A binder at this site on a bacterial UPF0235 protein faces mixed chemistry. Leucine, isoleucine and valine side chains lie among lysines, aspartates and polar groups, across a surface of strands, helices and loops. The problem is to cover the greasy parts without leaving their charged and polar neighbours buried and unpaired.

Target sequence: MAIPTWLRECADGVEVFIYVQPGAKKTELAGDHDGALKLRINAPPVDGKANAAVIAFLADRCGVSKGKVLLLSGDTARRKRLQVIGITAASVVKQLAR

Starting nanobody (VHH): EVQLVESGGGLVQPGGSLTLSCAASGFTNPIIRMAWYRQAPGKKRELVAGIFLDGNILYADSVKGRFTISRDNAKNSVYLQMNSLRAEDTAVYYCAAVAFDPSYGVNRQYWGQGTLVTVSS

Backbone model:
């Protein structure tokens, strides 16, 4: 299986690159965006709420607890690098790429 | 202010042993995961071992059977027992901790400054 540009394997899970669009009417994936997976989120563009929404979405979609989703970079940026622990790249592709 | 302070690094001969320690302070939320990473000159930082609050443990394949991670939740400390050391284990070893950062609403990995381990004859 080919690994998407928004996904990188690591020893204890995967890294996922997300491009965030806050303020959407609903939370939904919106395809690839310049090496990241675009995610529209139904949350205001304040960092704490937008970040929490991204983490909740990834945890729910990947079937892991929120504690296993880490923000590696992009605290205040739309472009975020996250780690999801305890999941394979193949599973992430199925859950996020559909 | 959160701090992670590593200790126990040094020079050791191949086949030798070292114990690394890391003490965490300043965390107001539970530390979900503590881990050791390492970075050799010219290489990317890599996970060595991790231990979750619930007791789940992960080791890199290169250290399985030689290294043991353990955690003392009462002291907010993590330890790495390194046995049968090899030249390729030479690196700066970094302690890492994952905890909730309410300022940004995320689980964040915090880093120590690192401790040097040199395995050489």
């Amino acid at each position: 299986m080919a690994i998407p540009t928004w996904l990188r394997e690591c020893a204890d899970g995967v890294e996922v690159f997300i491009y965030v669009q806050p303020g959407a009417k609903k939370t939904e994936l919106a395809g690839d965006h310049d090496g990241a997976l675009k995610l529209r989120i139904n949350a205001p563009p304040v960092d704490g709420k937008a970040n929490a929404a991204v983490i909740a979405f990834l945890a729910d979609r990947c079937g892991v607890s929120k504690g296993k989703v880490l923000l590696l970079s992009g605290d205040t940026a739309r472009r975020k690098r996250l780690q999801v622990i305890g999941i394979t790249a193949a599973s992430v592709v199925k859950q996020l790429a559909r | 202010e959160v701090q992670l302070v590593e200790s126990g690094g040094g020079l050791v001969q191949p086949g030798g042993s070292l114990t690394l320690s890391c003490a965490a302070s300043g965390f107001t939320n539970p530390i979900i995961r503590m881990a050791w990473y390492r970075q050799a000159p010219g290489k990317k930082r890599e996970l060595v071992a991790g231990i979750f609050l619930d007791g789940n443990i992960l080791y890199a394949d290169s250290v399985k059977g030689r290294f043991t991670i353990s955690r003392d939740n009462a002291k907010n400390s993590v330890y790495l027992q390194m046995n049968s050391l090899r030249a390729e284990d030479t690196a700066v070893y970094y302690c890492a901790a994952v905890a909730f950062d309410p300022s940004y609403g995320v689980n964040r990995q915090y880093w120590g400054q690192g401790t040097l381990v040199t395995v050489s004859s």

The structures and binding effects described here are all computed, not measured. Residues are numbered sequentially along each chain, with no antibody numbering scheme. Each mutant is made from the working design, the best so far, and compared with it.

## L58F

The predicted affinity with L58F roughly equals that of the starting design. In CDR2, the new phenylalanine rests against target D12. The start has no reliable binding pose, so the leucine's contacts are unknown. The mutation is not kept.

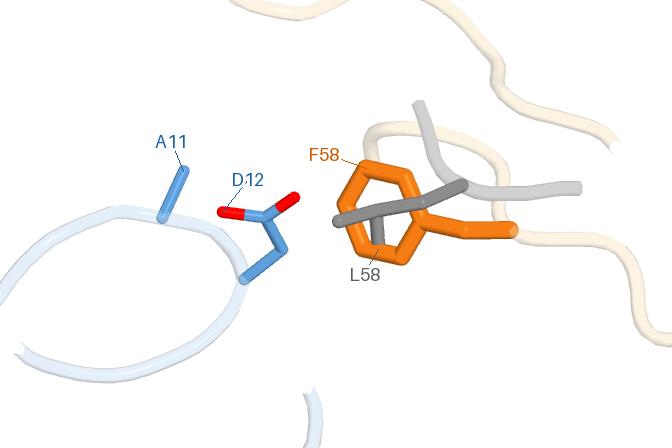
L58F beside target A11 and D12, with the old side chain in gray, the new one in orange and target residues in blue. Dashes in these pictures mark polar contacts in a single prediction; the text follows the consensus of the predictions, so the two can differ.

## Y104R

Should Y104R be made, recognition of the target is expected to deteriorate. This CDR3 mutation trades an aromatic ring for a flexible, positively charged side chain. Neither version can be placed confidently on the target, so contacts cannot explain the loss. Y104 stays.

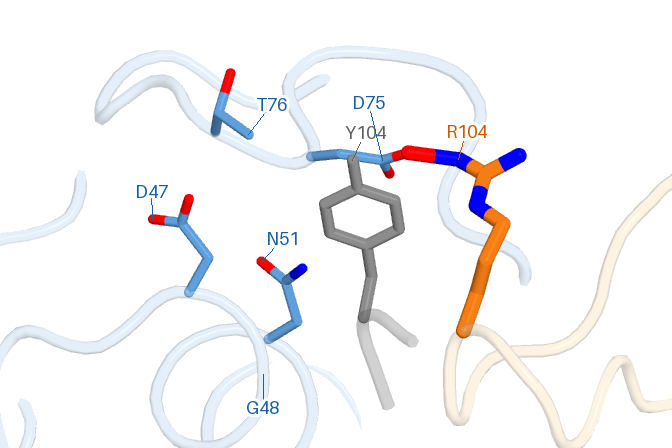
Y104R with target D47, G48, N51, D75 and T76.

## I32V+V98L

When it comes to I32V+V98L, modelled binding gets worse. The pair shortens a hydrophobic side chain in CDR1 and lengthens one in CDR3. The pose remains uncertain, and neither mutation can be blamed individually. Both are dropped.

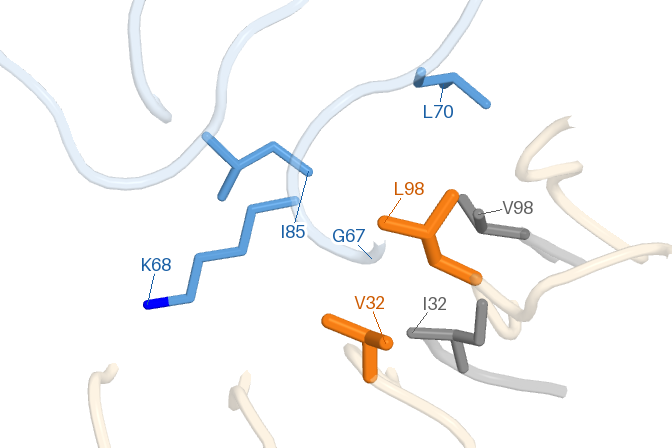
I32V+V98L with target G67, K68, L70 and I85.

## R108H

The computed affinity with R108H trails that of the working design. Histidine is shorter than arginine and mostly neutral, so this CDR3 position may need reach or charge, though there is no dependable pose to check that against. R108 stays.

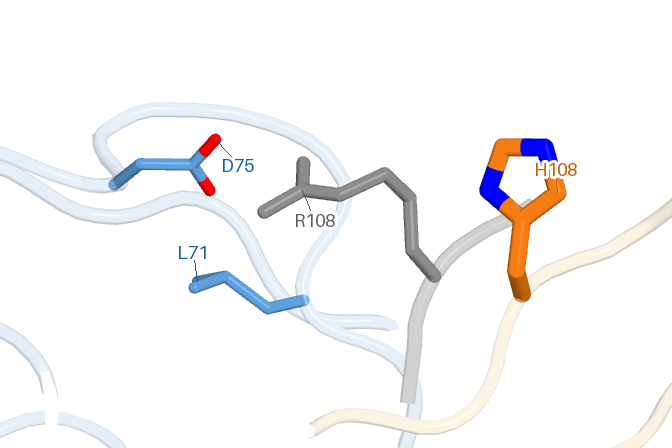
R108H near target L71 and D75.

## Q109R

Should Q109R be made, predicted recognition improves greatly. Where the glutamine version has no settled pose, the new CDR3 arginine lies against target L70 and hydrogen-bonds to target Q83. Arginine plausibly suits this spot because its long aliphatic stem can cover a leucine while its tip reaches a polar partner. Q109R joins the working design.

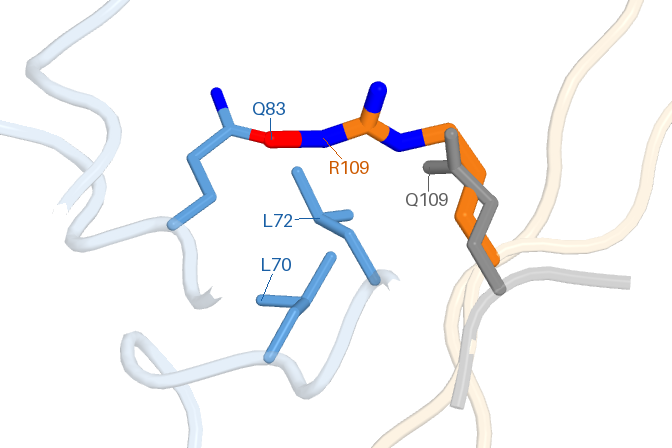
Q109R with target L70, L72 and Q83.

## S103R

As for S103R, modelled binding stays about where it was. Neither serine nor arginine makes a lasting contact with the target from this CDR3 position, which probably explains why so large a change in size and charge matters so little. S103 is retained.

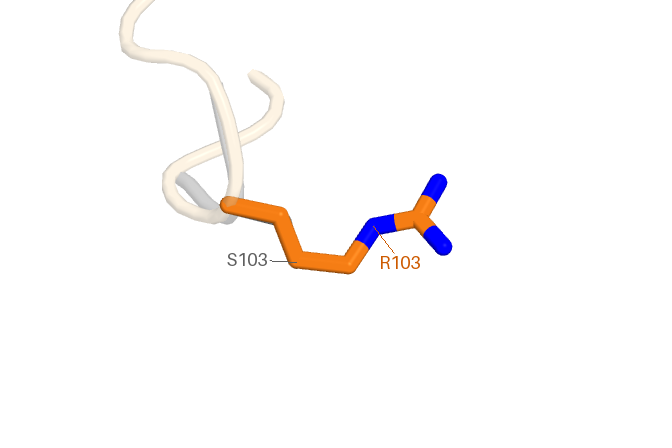
S103R, with no target residue near enough to be drawn.

## F52Y

The affinity predicted for F52Y falls far below that of the working design. The CDR2 phenylalanine sits against target K68 and I85, whereas tyrosine loses the lysine and only grazes the isoleucine. The added hydroxyl may be too bulky or too polar to let the ring settle against these aliphatic surfaces. F52 stays.

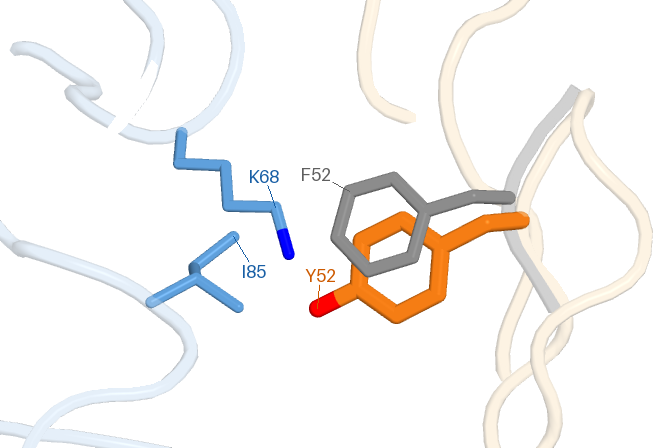
F52Y beside target K68 and I85.

## N107K

With N107K, recognition is expected to deteriorate sharply. The CDR3 asparagine hydrogen-bonds to the backbone of target K66 and V69, touches target L70, and pairs its own backbone with that of target L71. With lysine, no reliable pose remains. A short amide can both donate and accept hydrogen bonds, a role that a long, donor-only side chain probably cannot fill. N107 stays.

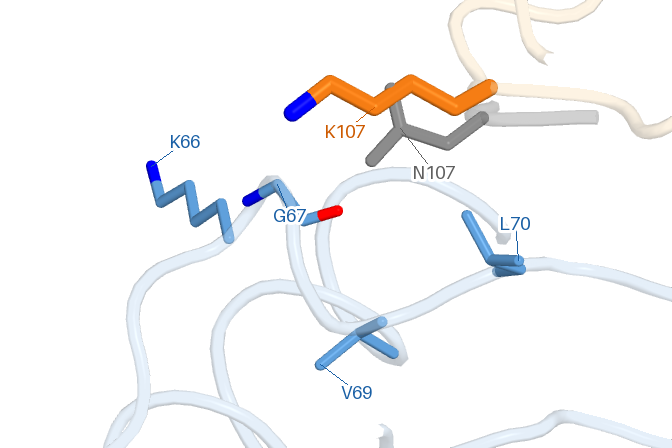
N107K with target K66, G67, V69 and L70.

## N56E

Now, when it comes to N56E, computed binding gets better. The CDR2 asparagine has no steady partner on the target, but glutamate forms a salt bridge with target K68, the likely source of the gain. Elsewhere, binder I32 comes into contact with target G67. N56E is carried forward alongside Q109R.

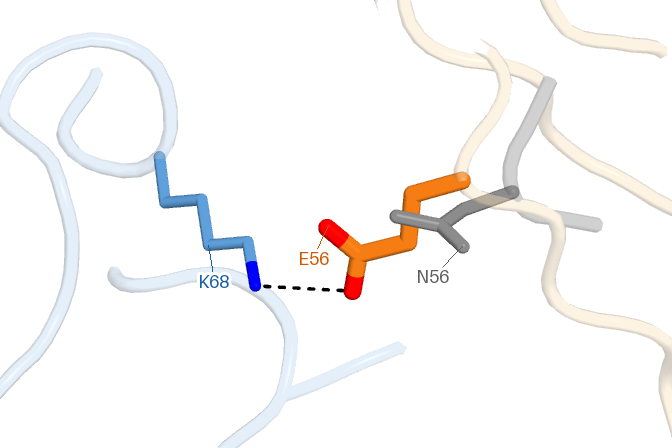
N56E beside target K68.

## R108Y

The modelled affinity with R108Y trails that of the working design by a wide margin. Arginine forms a salt bridge with target D75, while the tyrosine mutant cannot be placed with confidence. Together with the histidine result, this suggests that the position needs a positive charge that a ring cannot replace. R108 is kept.

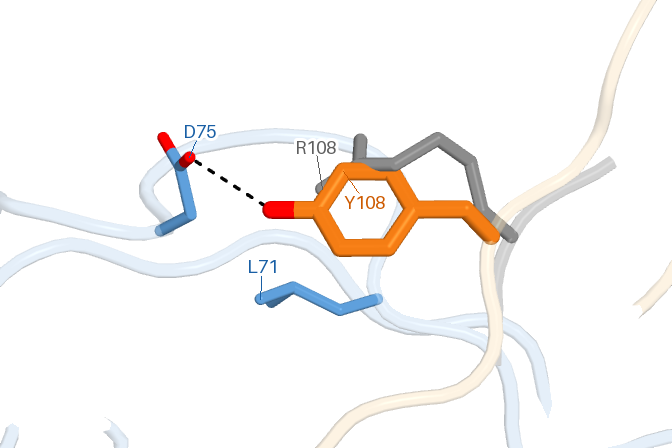
R108Y near target L71 and D75.

## Y104V+V106L

Should Y104V+V106L be made, predicted recognition deteriorates severely. In CDR3, Y104 lies against target D75 and T76 and makes a backbone hydrogen bond to target N51, while V106 nestles among target N51, I55 and L71. The mutant has no well-defined pose. Removing the ring, crowding the valine's niche or both could be responsible, and neither mutation is kept.

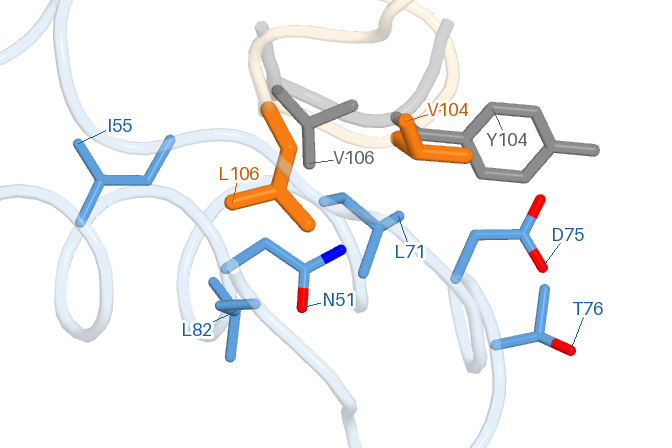
Y104V+V106L with target N51, I55, L71, D75, T76 and L82.

## L58S+Y104F

For L58S+Y104F, modelled binding gets better. Binder L58 only brushes target D12, and serine makes no persistent contact. Binder F104 keeps the tyrosine's contacts with target D75 and T76 and its backbone hydrogen bond to target N51, so the hydroxyl appears dispensable. These nearly unchanged contacts do not explain the gain, and neither mutation can take the credit alone. Both enter the working design.

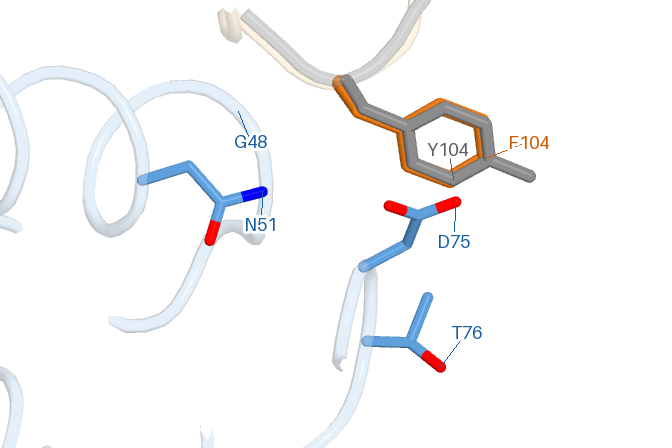
The Y104F mutation with target G48, N51, D75 and T76.

## F104V+N107Q

The computed affinity with F104V+N107Q lags far behind that of the working design. Valine removes the ring that meets target D75 and T76, and glutamine lengthens the side chain that bonds to the backbone of target K66 and V69. The pose becomes uncertain. Lost ring packing and a displaced amide are both plausible causes, which this mutant cannot separate. Both mutations are dropped.

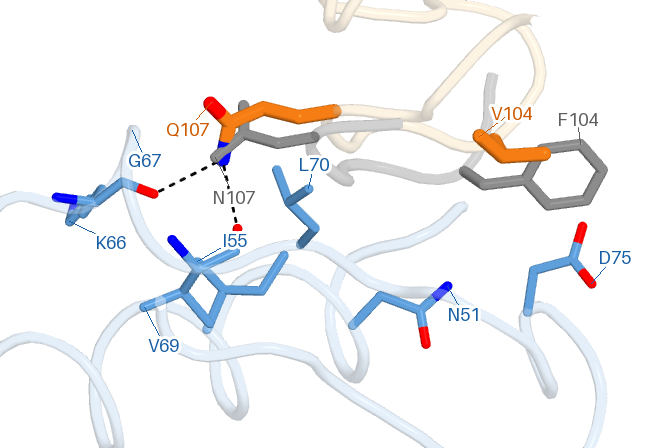
F104V+N107Q with target N51, I55, K66, G67, V69, L70 and D75.

## N107I

If N107I is made, recognition is predicted to deteriorate greatly. Isoleucine retains the backbone pairing with target L71 and leans on target K66 and L70, but the asparagine's hydrogen bonds to the backbone of target K66 and V69 are gone. Nonpolar contact apparently cannot make up for those bonds. N107 remains.

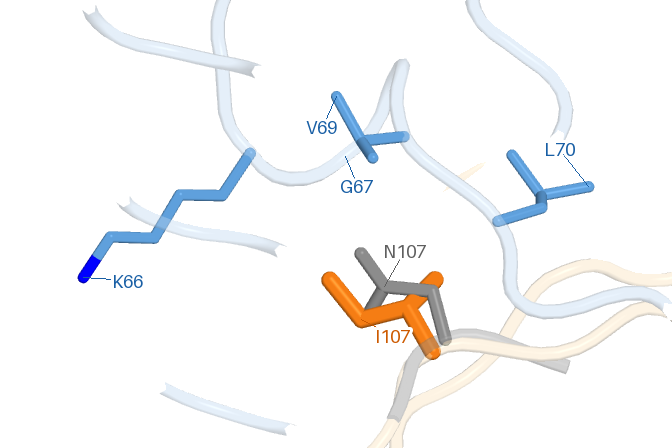
N107I with target K66, G67, V69 and L70.

## I32P+R33K

When it comes to I32P+R33K, computed binding gets much worse. In CDR1, I32 touches target G67, while R33 forms a salt bridge with target D12 and lies along target I85. The mutant has no trustworthy pose. Proline may distort the loop, and lysine, though still positive, lacks arginine's reach and flat tip. Either could contribute, and neither is kept.

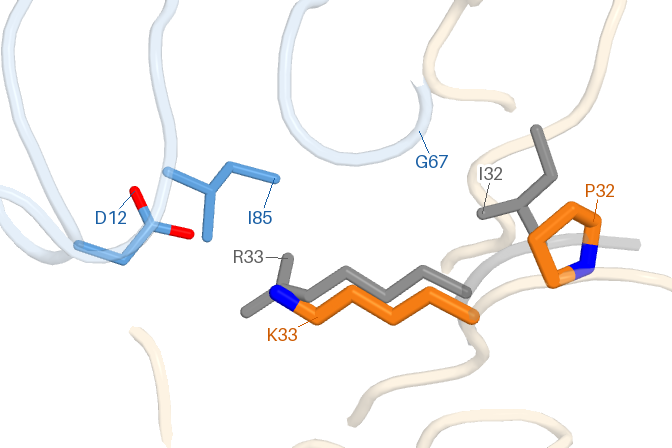
I32P+R33K with target D12, G67 and I85.

## R33Y

The predicted affinity with R33Y falls short of that of the working design. Tyrosine preserves the contact with target I85 but gives up the salt bridge to target D12, which suggests that the arginine's charge matters beyond its bulk. R33 stays.

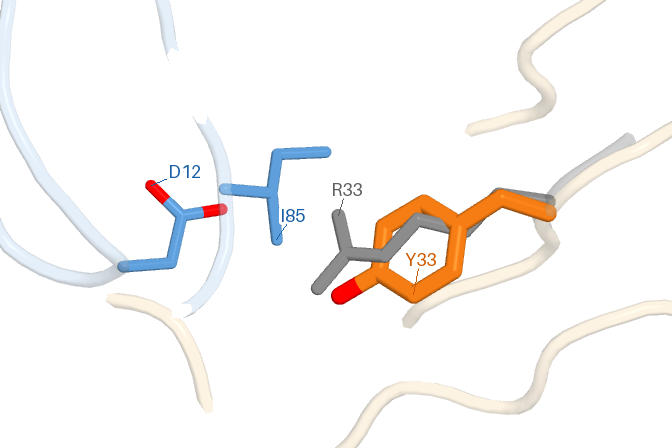
R33Y beside target D12 and I85.

## The resulting design

The best design overall carries N56E+L58S+Y104F+Q109R. It is predicted to bind far better than the start, and its interface is modelled with confidence.

Final sequence: EVQLVESGGGLVQPGGSLTLSCAASGFTNPIIRMAWYRQAPGKKRELVAGIFLDGEISYADSVKGRFTISRDNAKNSVYLQMNSLRAEDTAVYYCAAVAFDPSFGVNRRYWGQGTLVTVSS

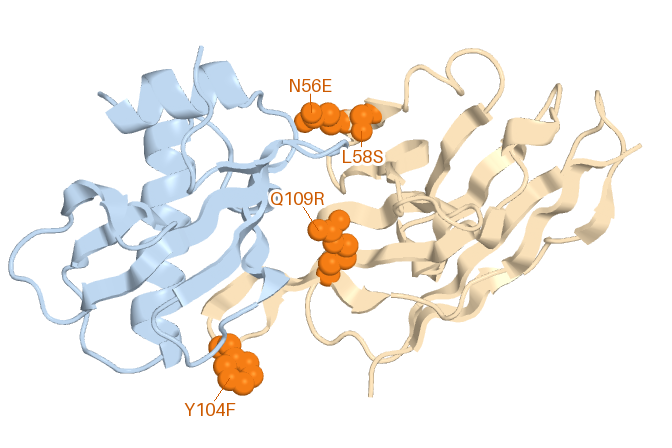
The whole final complex, with the target in pale blue, the binder in pale orange and the side chains that differ from the start as orange spheres.

## What this target wants

The predictions favor a binder whose CDR3 covers target L70 and L71 while hydrogen-bonding to the nearby backbone. Binder N107 is central, with a short amide that neither lysine nor isoleucine replaces. Around it, binder V98 and V106 supply compact hydrophobic contacts, an aromatic ring at 104 meets target D75 and T76, and arginine at 109 spans target L70 and Q83.

They also favor complementary charges: binder R33 against target D12, binder E56 against target K68, and binder R108 against target D75. Binder F52 adds a nonpolar ring beside target K68, binder I32 covers target G67, and framework Y37 and L47 also meet target D12. Binder positions 58 and 103 appear more tolerant.

The changes to avoid, on these predictions, are replacing binder N107, removing the charge at 33 or 108, adding a hydroxyl to F52 and giving up the ring at 104. Mutations at binder positions 32, 98 and 106 also deserve caution, although the evidence against them comes only from double mutants.